The binder covers a surface of enoyl-CoA hydratase from a Rhodospirillaceae bacterium that consists of a beta strand, the loops at either end of it and the neighboring helices. The binder is a 74-residue miniprotein. All structures and binding effects described here come from computation, and none has been measured in the laboratory.

Target sequence: MFTLASLRKPTIAAVQGSAFGGGVGLIAACDIAVAAREAEFALTEVKLGVLPAAVGPYVVSAMGPRQATRYMLTGERFGADRAAEIGLITEVVDQGQVLPRALEFAEILKNNGPKAMAEVKNLVRYVVGHERDEALMAQTAGHIARVRASSEGREGLAAFLEKRTPNWVRK

Starting binder sequence: DDLTVPIILIEGNDSRYTAHFILDDGTDPFSMTDENPGDPEALEAMIDRFAPRLKEVAENAEKRRAAIREARRR

Predicted complex (target, then binder):
């Protein structure tokens, strides 16, 4: 779980069928999640007298403590539209469109700065774990300054000002 | 330089699900099946099998980046 969530590359879950227990955790650990309208989800560990400890942090981060508490306590099934409403799923599509849509997201991401995307993931994780105060504001300001000063950041800005494609974009 | 975007394709039903790890850099996909969703021991076993493979994916990406930097120095 931690290795997937900490991957520097953006990750996409393409959910064509139902996912229970660990499957919900895998989805929650991905950055983007596309699900079929017919997909169903449940956190069924409590029905076995246990708790979803390994997936818990990722599920709570994805749907928030209020919704995670409900579904972890009840073990109830919920559909794709509900999963999107609470934040587990990014986008719901028709059954045949799940993989095509996931590939569209992948194509969009491939045109972006790969190091910048890795730092976006770091930024999001850092902000979620800290209070919004002056120390956090100073940290995030320092973070963008370091990214801007990097070779990738300088190339991106130069390409924009010169109205050309950045050098990380592949043909 | 390392523009691969891993896709985790999840197929399943009430009884089990399979996660297919699809890498768009030409490396072979791999799959893991959870035969008992919601069973902590099945989840733990799947995670144990899963984590080393993901570490290999991360290490291979780092090795490719390092090799490119080394080649540029030469």
């Amino acid at each position: 779980m931690f290795t997937l969530a900490s991957l520097r590359k953006p990750t996409i879950a393409a959910v064509q069928g139902s996912a229970f227990g660990g499957g919900v955790g895998l989805i929650a650990a991905c950055d983007i999640a596309v699900a079929a309208r017919e997909a169903e989800f449940a956190l069924t560990e409590v029905k076995l007298g246990v708790l979803p400890a390994a997936v818990g942090p990722y599920v709570v981060s994805a749907m928030g403590p209020r919704q995670a508490t409900r579904y972890m306590l009840t073990g109830e099934r919920f559909g794709a539209d509900r999963a999107a409403e609470i934040g587990l799923i990014t986008e719901v599509v028709d059954q045949g469109q799940v993989l095509p849509r996931a590939l569209e997201f992948a194509e969009i991401l491939k045109n972006n700065g790969p190091k910048a995307m890795a730092e976006v993931k770091n930024l999001v994780r850092y902000v979620v774990g800290h209070e919004r105060d002056e120390a956090l504001m100073a940290q995030t300001a320092g973070h963008i300054a370091r990214v801007r000063a990097s070779s990738e950041g300088r190339e991106g800005l130069a390409a924009f000002l010169e109205k050309r494609t950045p050098n990380w974009v592949r043909k | 330089d390392d523009l691969t975007v891993p896709i985790i394709l999840i197929e399943g039903n009430d009884s089990r699900y399979t996660a297919h790890f699809i890498l768009d850099d030409g490396t072979d996909p791999f799959s893991m099946t959870d035969e008992n969703p919601g069973d902590p021991e099945a989840l733990e076993a799947m995670i144990d099998r899963f984590a080393p493979r993901l570490k290999e994916v991360a290490e291979n990406a780092e090795k490719r980046r390092a090799a490119i930097r080394e080649a540029r120095r030469r």

At the outset, the binder's first strand pairs with the target strand through backbone hydrogen bonds, and its first helix rests nearby. Each design mutates the baseline, the best binder so far. Target residues are marked as such, and all others belong to the binder.

Design 1 combines Pro6 to Lys, Ile10 to Met and Gly38 to Phe, and is inferior by the score. No reliable binding mode emerges. In the baseline, Pro6 lies against target Lys9 and Thr11, and Ile10 against target Ile27. A lysine near the target's own, or a more flexible side chain at position 10, may unsettle the paired strand.

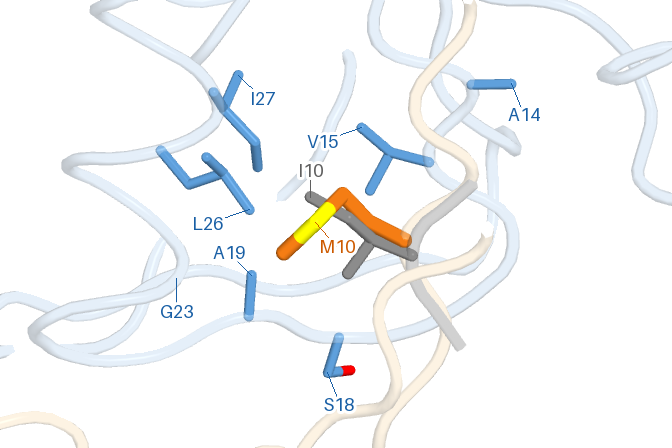
Ile10 to Met near target Ala14, Leu26 and Ile27, with the old side chain gray, the new one orange and target residues blue. These views use one predicted model apiece and draw its polar contacts as dashes; only those that persist from model to model count as bonds in the text.

With Leu43 to Ser and Ala51 to Leu in design 2, predicted affinity rises sharply. Both positions lie in the first helix. Ser43 gives up most of the leucine's contact with target Gly22, while Leu51 settles against target Thr3 and Leu4, where alanine only grazed Thr3. Ile8 also gains target Leu4 and Leu26 while losing Cys30. Fuller hydrophobic packing is a plausible cause, although neither mutation is tested alone. This design becomes the baseline.

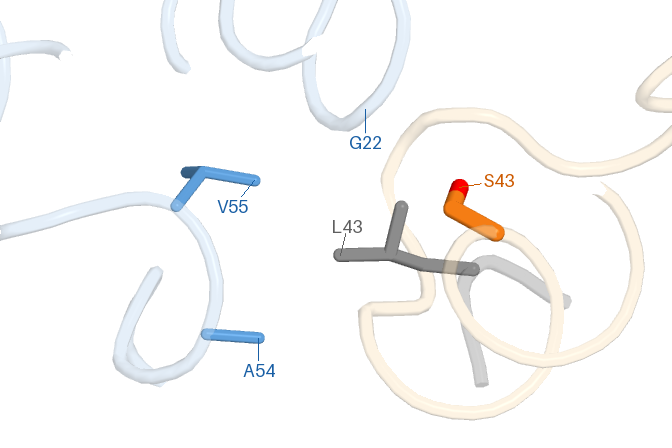
Leu43 to Ser beside target Gly22, Ala54 and Val55.

Design 3, Ile7 to Val with Asp14 to Gly, is far inferior by the score. On the first strand, Ile7 reaches target Ile12, Ala102 and Leu103, but the shorter valine keeps only Ile12. In the following loop, Gly14 forms backbone hydrogen bonds with target Ser18 and Phe20 but cannot replace the salt bridge to target Arg77. Either loss could matter.

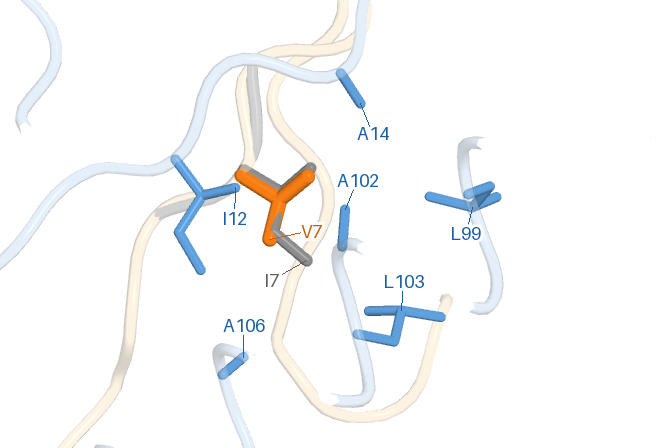
Ile7 to Val among target Ile12, Ala102 and Leu103.

Predicted affinity falls steeply in design 4, which carries Pro6 to Ile, Ile7 to Val and Asn36 to Gly. Unlike proline, Ile6 has a backbone NH, and it adds a hydrogen bond to target Pro10. Val7, however, only brushes the hydrophobic patch around target Ile12 and Leu103, again suggesting that it is too short. Position 36 has no stable target contact in either form.

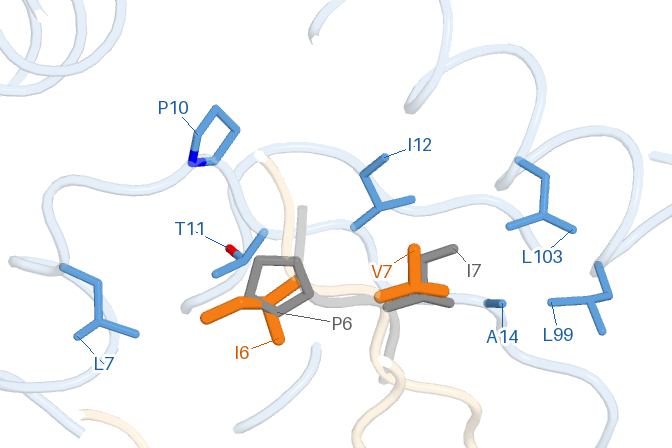
Pro6 to Ile and Ile7 to Val near target Pro10, Thr11, Ile12 and Leu103.

Design 5 pairs Pro6 to Ile with Gly38 to Asp and is much inferior by the score. Ile6 again bonds to target Pro10. In the loop before the first helix, where glycine made only glancing contacts, Asp38 hydrogen-bonds to target Thr44 and leans on target Leu48. Elsewhere, Asp24 loses its salt bridge to target Lys110, but the local contacts do not explain so large a decline.

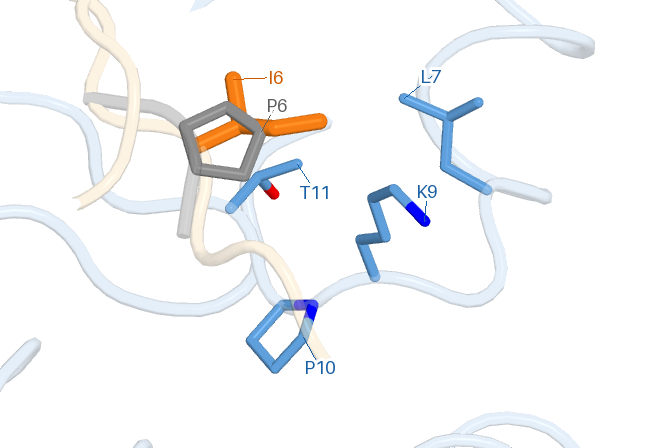
Pro6 to Ile beside target Lys9, Pro10 and Thr11.

Ala19 to Trp and Ser43 to Gln make up design 6, and predicted affinity drops substantially. From the second strand, Trp19 presses on target Gly23 and Leu26, while Gln43 meets target Gly21 and bonds to the backbone of Gly22. Both touch more than the residues they replace, yet Ile10 loses target Leu26 and Tyr17 loses target Gly22. The added bulk may displace existing packing.

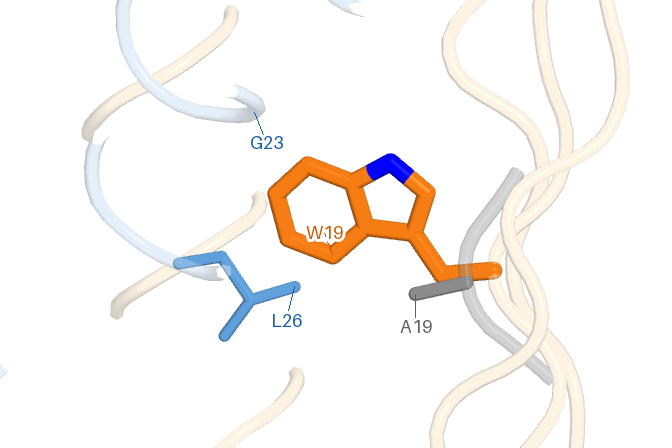
Ala19 to Trp against target Gly23 and Leu26.

Design 7 introduces Glu11 to Ala, Asp14 to Asn and Glu44 to Asn, and is far inferior by the score. The binder adopts a different pose, with Asn44 bonding to the backbone of target Gly22. Glu11's hydrogen bond to target Gln16 and Asp14's salt bridge to target Arg77 both disappear, so these polar links may help position the strand.

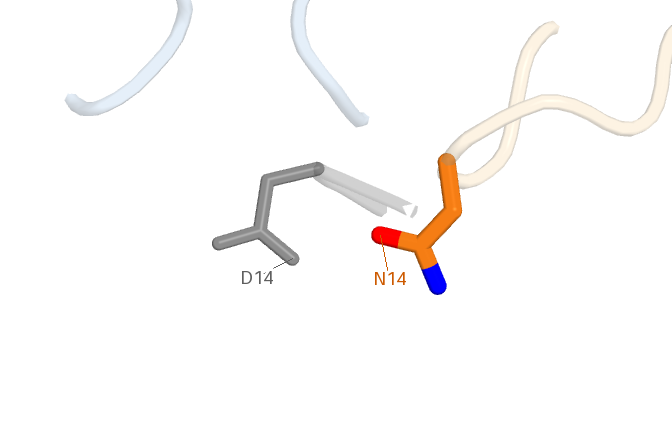
Asp14 to Asn, with the old binder laid onto the new pose and no target residue close enough to draw.

In design 8, Glu44 to Lys and Glu62 to Arg bring a large fall in predicted affinity. The complex cannot be modelled with confidence. Glu44 had little target contact, but Glu62, in the second helix, formed a salt bridge with target Lys9, which arginine would be expected to repel.

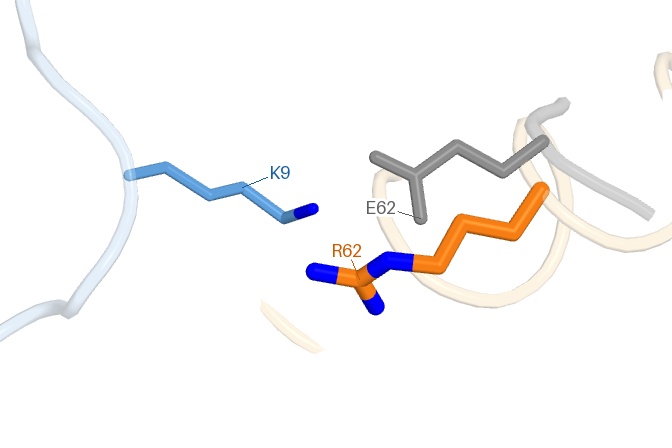
Glu62 to Arg near target Lys9, with the variant laid onto the earlier design's pose.

Design 9, with Asp14 to Gly, Gly38 to Asp and Ala58 to Ser, is inferior by the score. Asp38 and Ser58 only skim target Leu48 and Lys9, respectively, much as their predecessors did. The clearest change is at position 14, which loses both its packing against target Phe20 and its salt bridge to target Arg77.

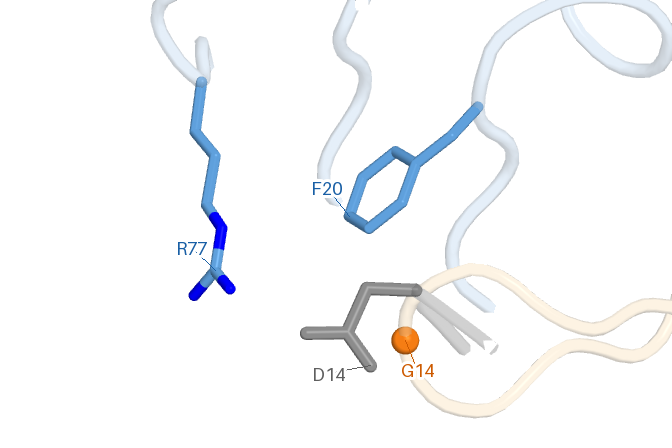
Asp14 to Gly beside target Phe20 and Arg77.

For design 10, the mutations are Ile10 to Lys, Asp14 to Glu and Leu23 to Ile, and predicted affinity falls markedly. No dependable pose is found. Glu14 preserves the charge, and Leu23 hardly met target Leu103. The likeliest cause is Lys10, which would bury a charge where isoleucine lay against target Leu26 and Ile27.

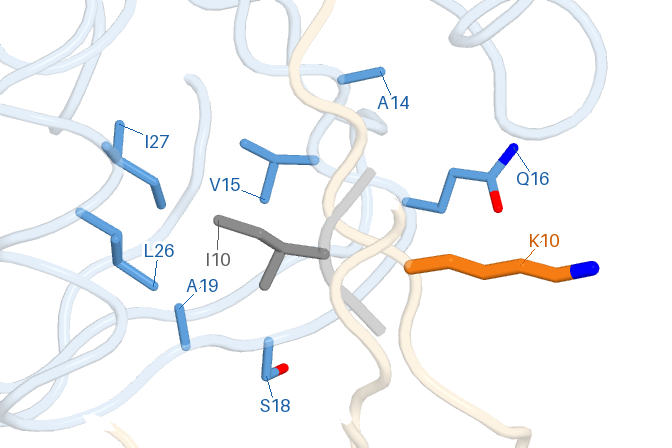
Ile10 to Lys among target Ala14, Val15, Leu26 and Ile27.

Design 11 changes Val5 to Asp and Ile8 to Lys and is greatly inferior by the score. Its placement on the target is also uncertain. Val5 nestled among target Pro10, Ile12, Ala106 and Leu109, and Ile8 against target Leu4 and Leu26. Charged groups would shed water at these nonpolar sites with little compensation.

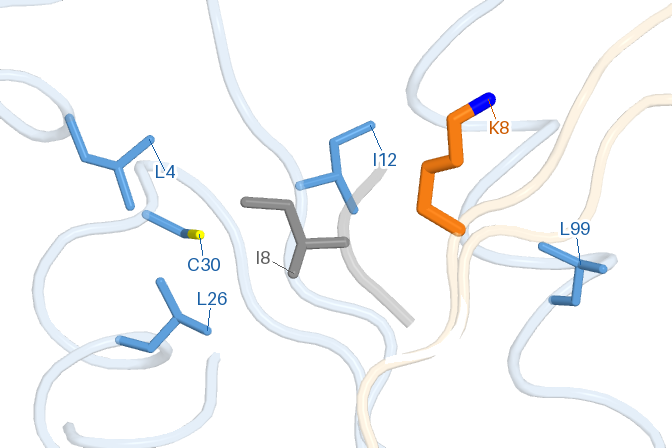
Ile8 to Lys near target Leu4, Ile12 and Leu26, with the variant laid onto the earlier design's pose.

Predicted affinity falls a long way with Gly12 to Val and Gly38 to Val in design 12. Gly12 bonded to the backbone of target Ser18. In the shifted pose, Val12 instead bonds to target Ala14, Gln16 and Gly17, the baseline partners of Ile10, suggesting that the strand slips out of register. Ile10 loses target Ile27, and Val38 now meets target Phe20.

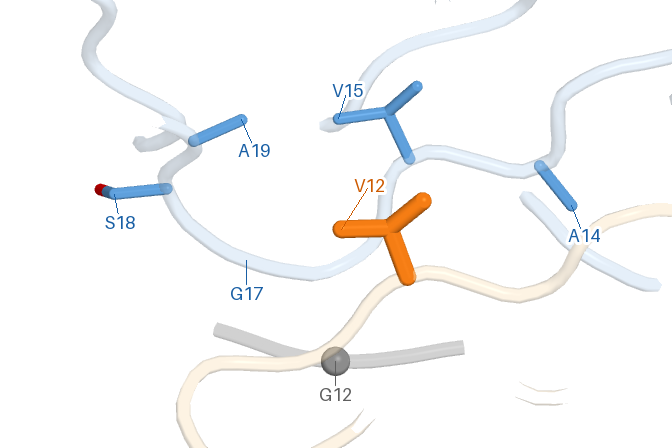
Gly12 to Val near target Ala14, Val15, Gly17 and Ser18, with the old binder laid onto the new pose.

Design 13 brings together Pro6 to Ile, Ala58 to Ser and Ala61 to Pro, and is superior by the score. Ile6 keeps proline's packing on target Lys9 and Thr11 while extending the backbone pairing to target Pro10. Ser58 gains a backbone hydrogen bond to target Lys9, and Pro61, like alanine, makes no lasting target contact. Ile47 and Leu51 pick up target Gly22 and Leu26, respectively, although Ile7 loses target Leu103. Because Ile6 and Ser58 each appeared in inferior designs, any benefit seems to depend on context. All three mutations enter the baseline.

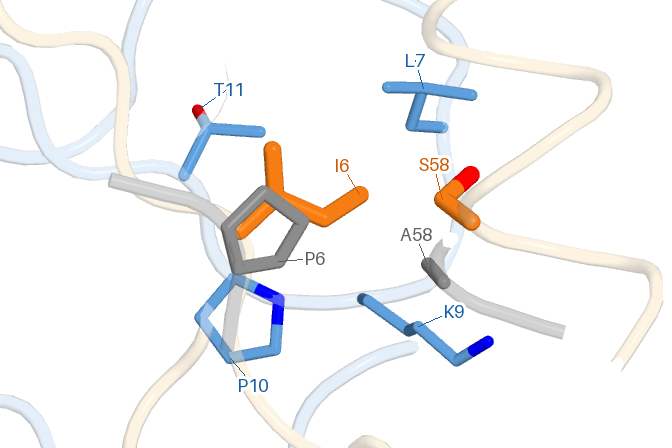
Pro6 to Ile and Ala58 to Ser around target Leu7, Lys9, Pro10 and Thr11.

Design 14 applies Tyr17 to Leu and Gly38 to Asp, and predicted affinity rises. On the second strand, the tyrosine's packing and hydrogen bond at target Gly23 give way to a nonpolar contact with target Ala19. Asp38 remains at the fringe of target Leu48, and Ile7 regains target Leu103. Leucine may fit this spot more easily, but the contacts do not settle the cause. The baseline takes on both mutations.

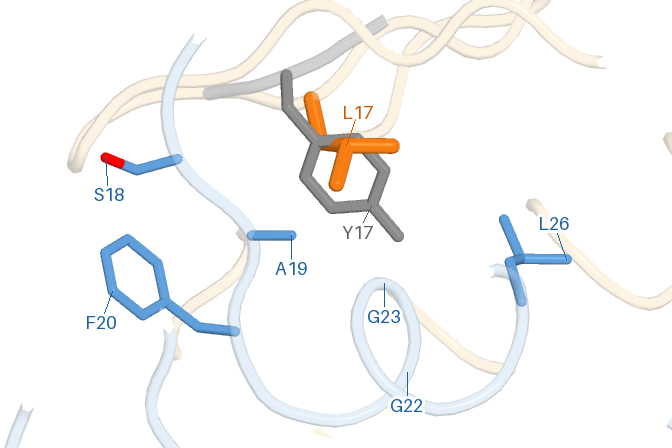
Tyr17 to Leu near target Ala19, Phe20 and Gly23.

Thr4 to Ala with Gly12 to Tyr leaves design 15 inferior by the score. Ala4, in the N-terminal loop, still touches target Lys110 but lacks the threonine's hydrogen bond to target Arg170. Tyr12 lies against target Ser18 and Phe20, forfeiting glycine's backbone bonds to target Gln16 and Ser18. As with valine, a side chain here appears to disturb strand pairing.

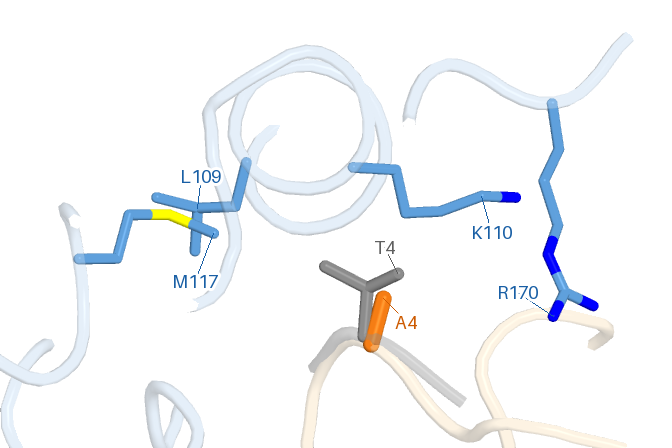
Thr4 to Ala near target Lys110, Met117 and Arg170.

In design 16, Asp1 to Lys and Ile6 to Val, predicted affinity falls. The charge reversal removes a salt bridge to target Lys9, whereas Val6 retains the isoleucine's contacts. Ile7 also loses target Ala102 and Leu103. The missing charge pair is a reasonable, though unisolated, explanation.

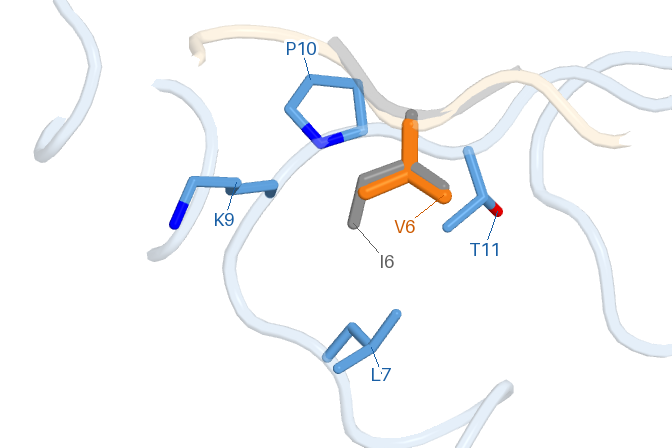
Ile6 to Val beside target Lys9, Pro10 and Thr11.

The best binder overall is design 14, which is far superior to the start by the score and has a confidently predicted interface. It carries Ile6, Leu17, Asp38, Ser43, Leu51, Ser58 and Pro61.

Final binder sequence: DDLTVIIILIEGNDSRLTAHFILDDGTDPFSMTDENPDDPEASEAMIDRFLPRLKEVSENPEKRRAAIREARRR

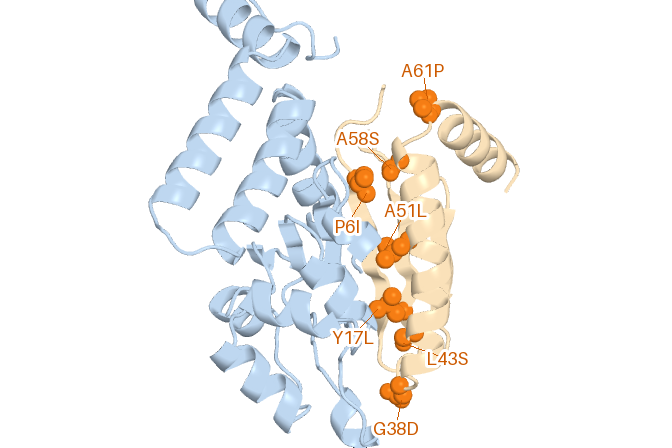
The final complex, with the target pale blue, the binder pale orange and side chains that differ from the start shown as orange spheres.

The predictions favor a binder strand paired in register with target Pro10 through Ser18, with glycine at position 12 and hydrophobic side chains at 5, 7, 8 and 10. Isoleucine appears to suit position 7, and in the right context position 6. Leucines at 17 and 51 add nonpolar contacts with target Ala19 and with target Leu4 and Leu26, respectively. Around this core, the favored polar partners are Asp14 for target Arg77, Asp1 for target Lys9, Asp24 for target Lys110, Glu11 for target Gln16 and Thr4 for target Arg170. Since mutations come in groups, individual preferences remain inferences. The predictions argue against charges on the buried strand face, new positive residues near target Lys9, a shorter side chain at 7, and added bulk at 12 or at 19 and 43 together.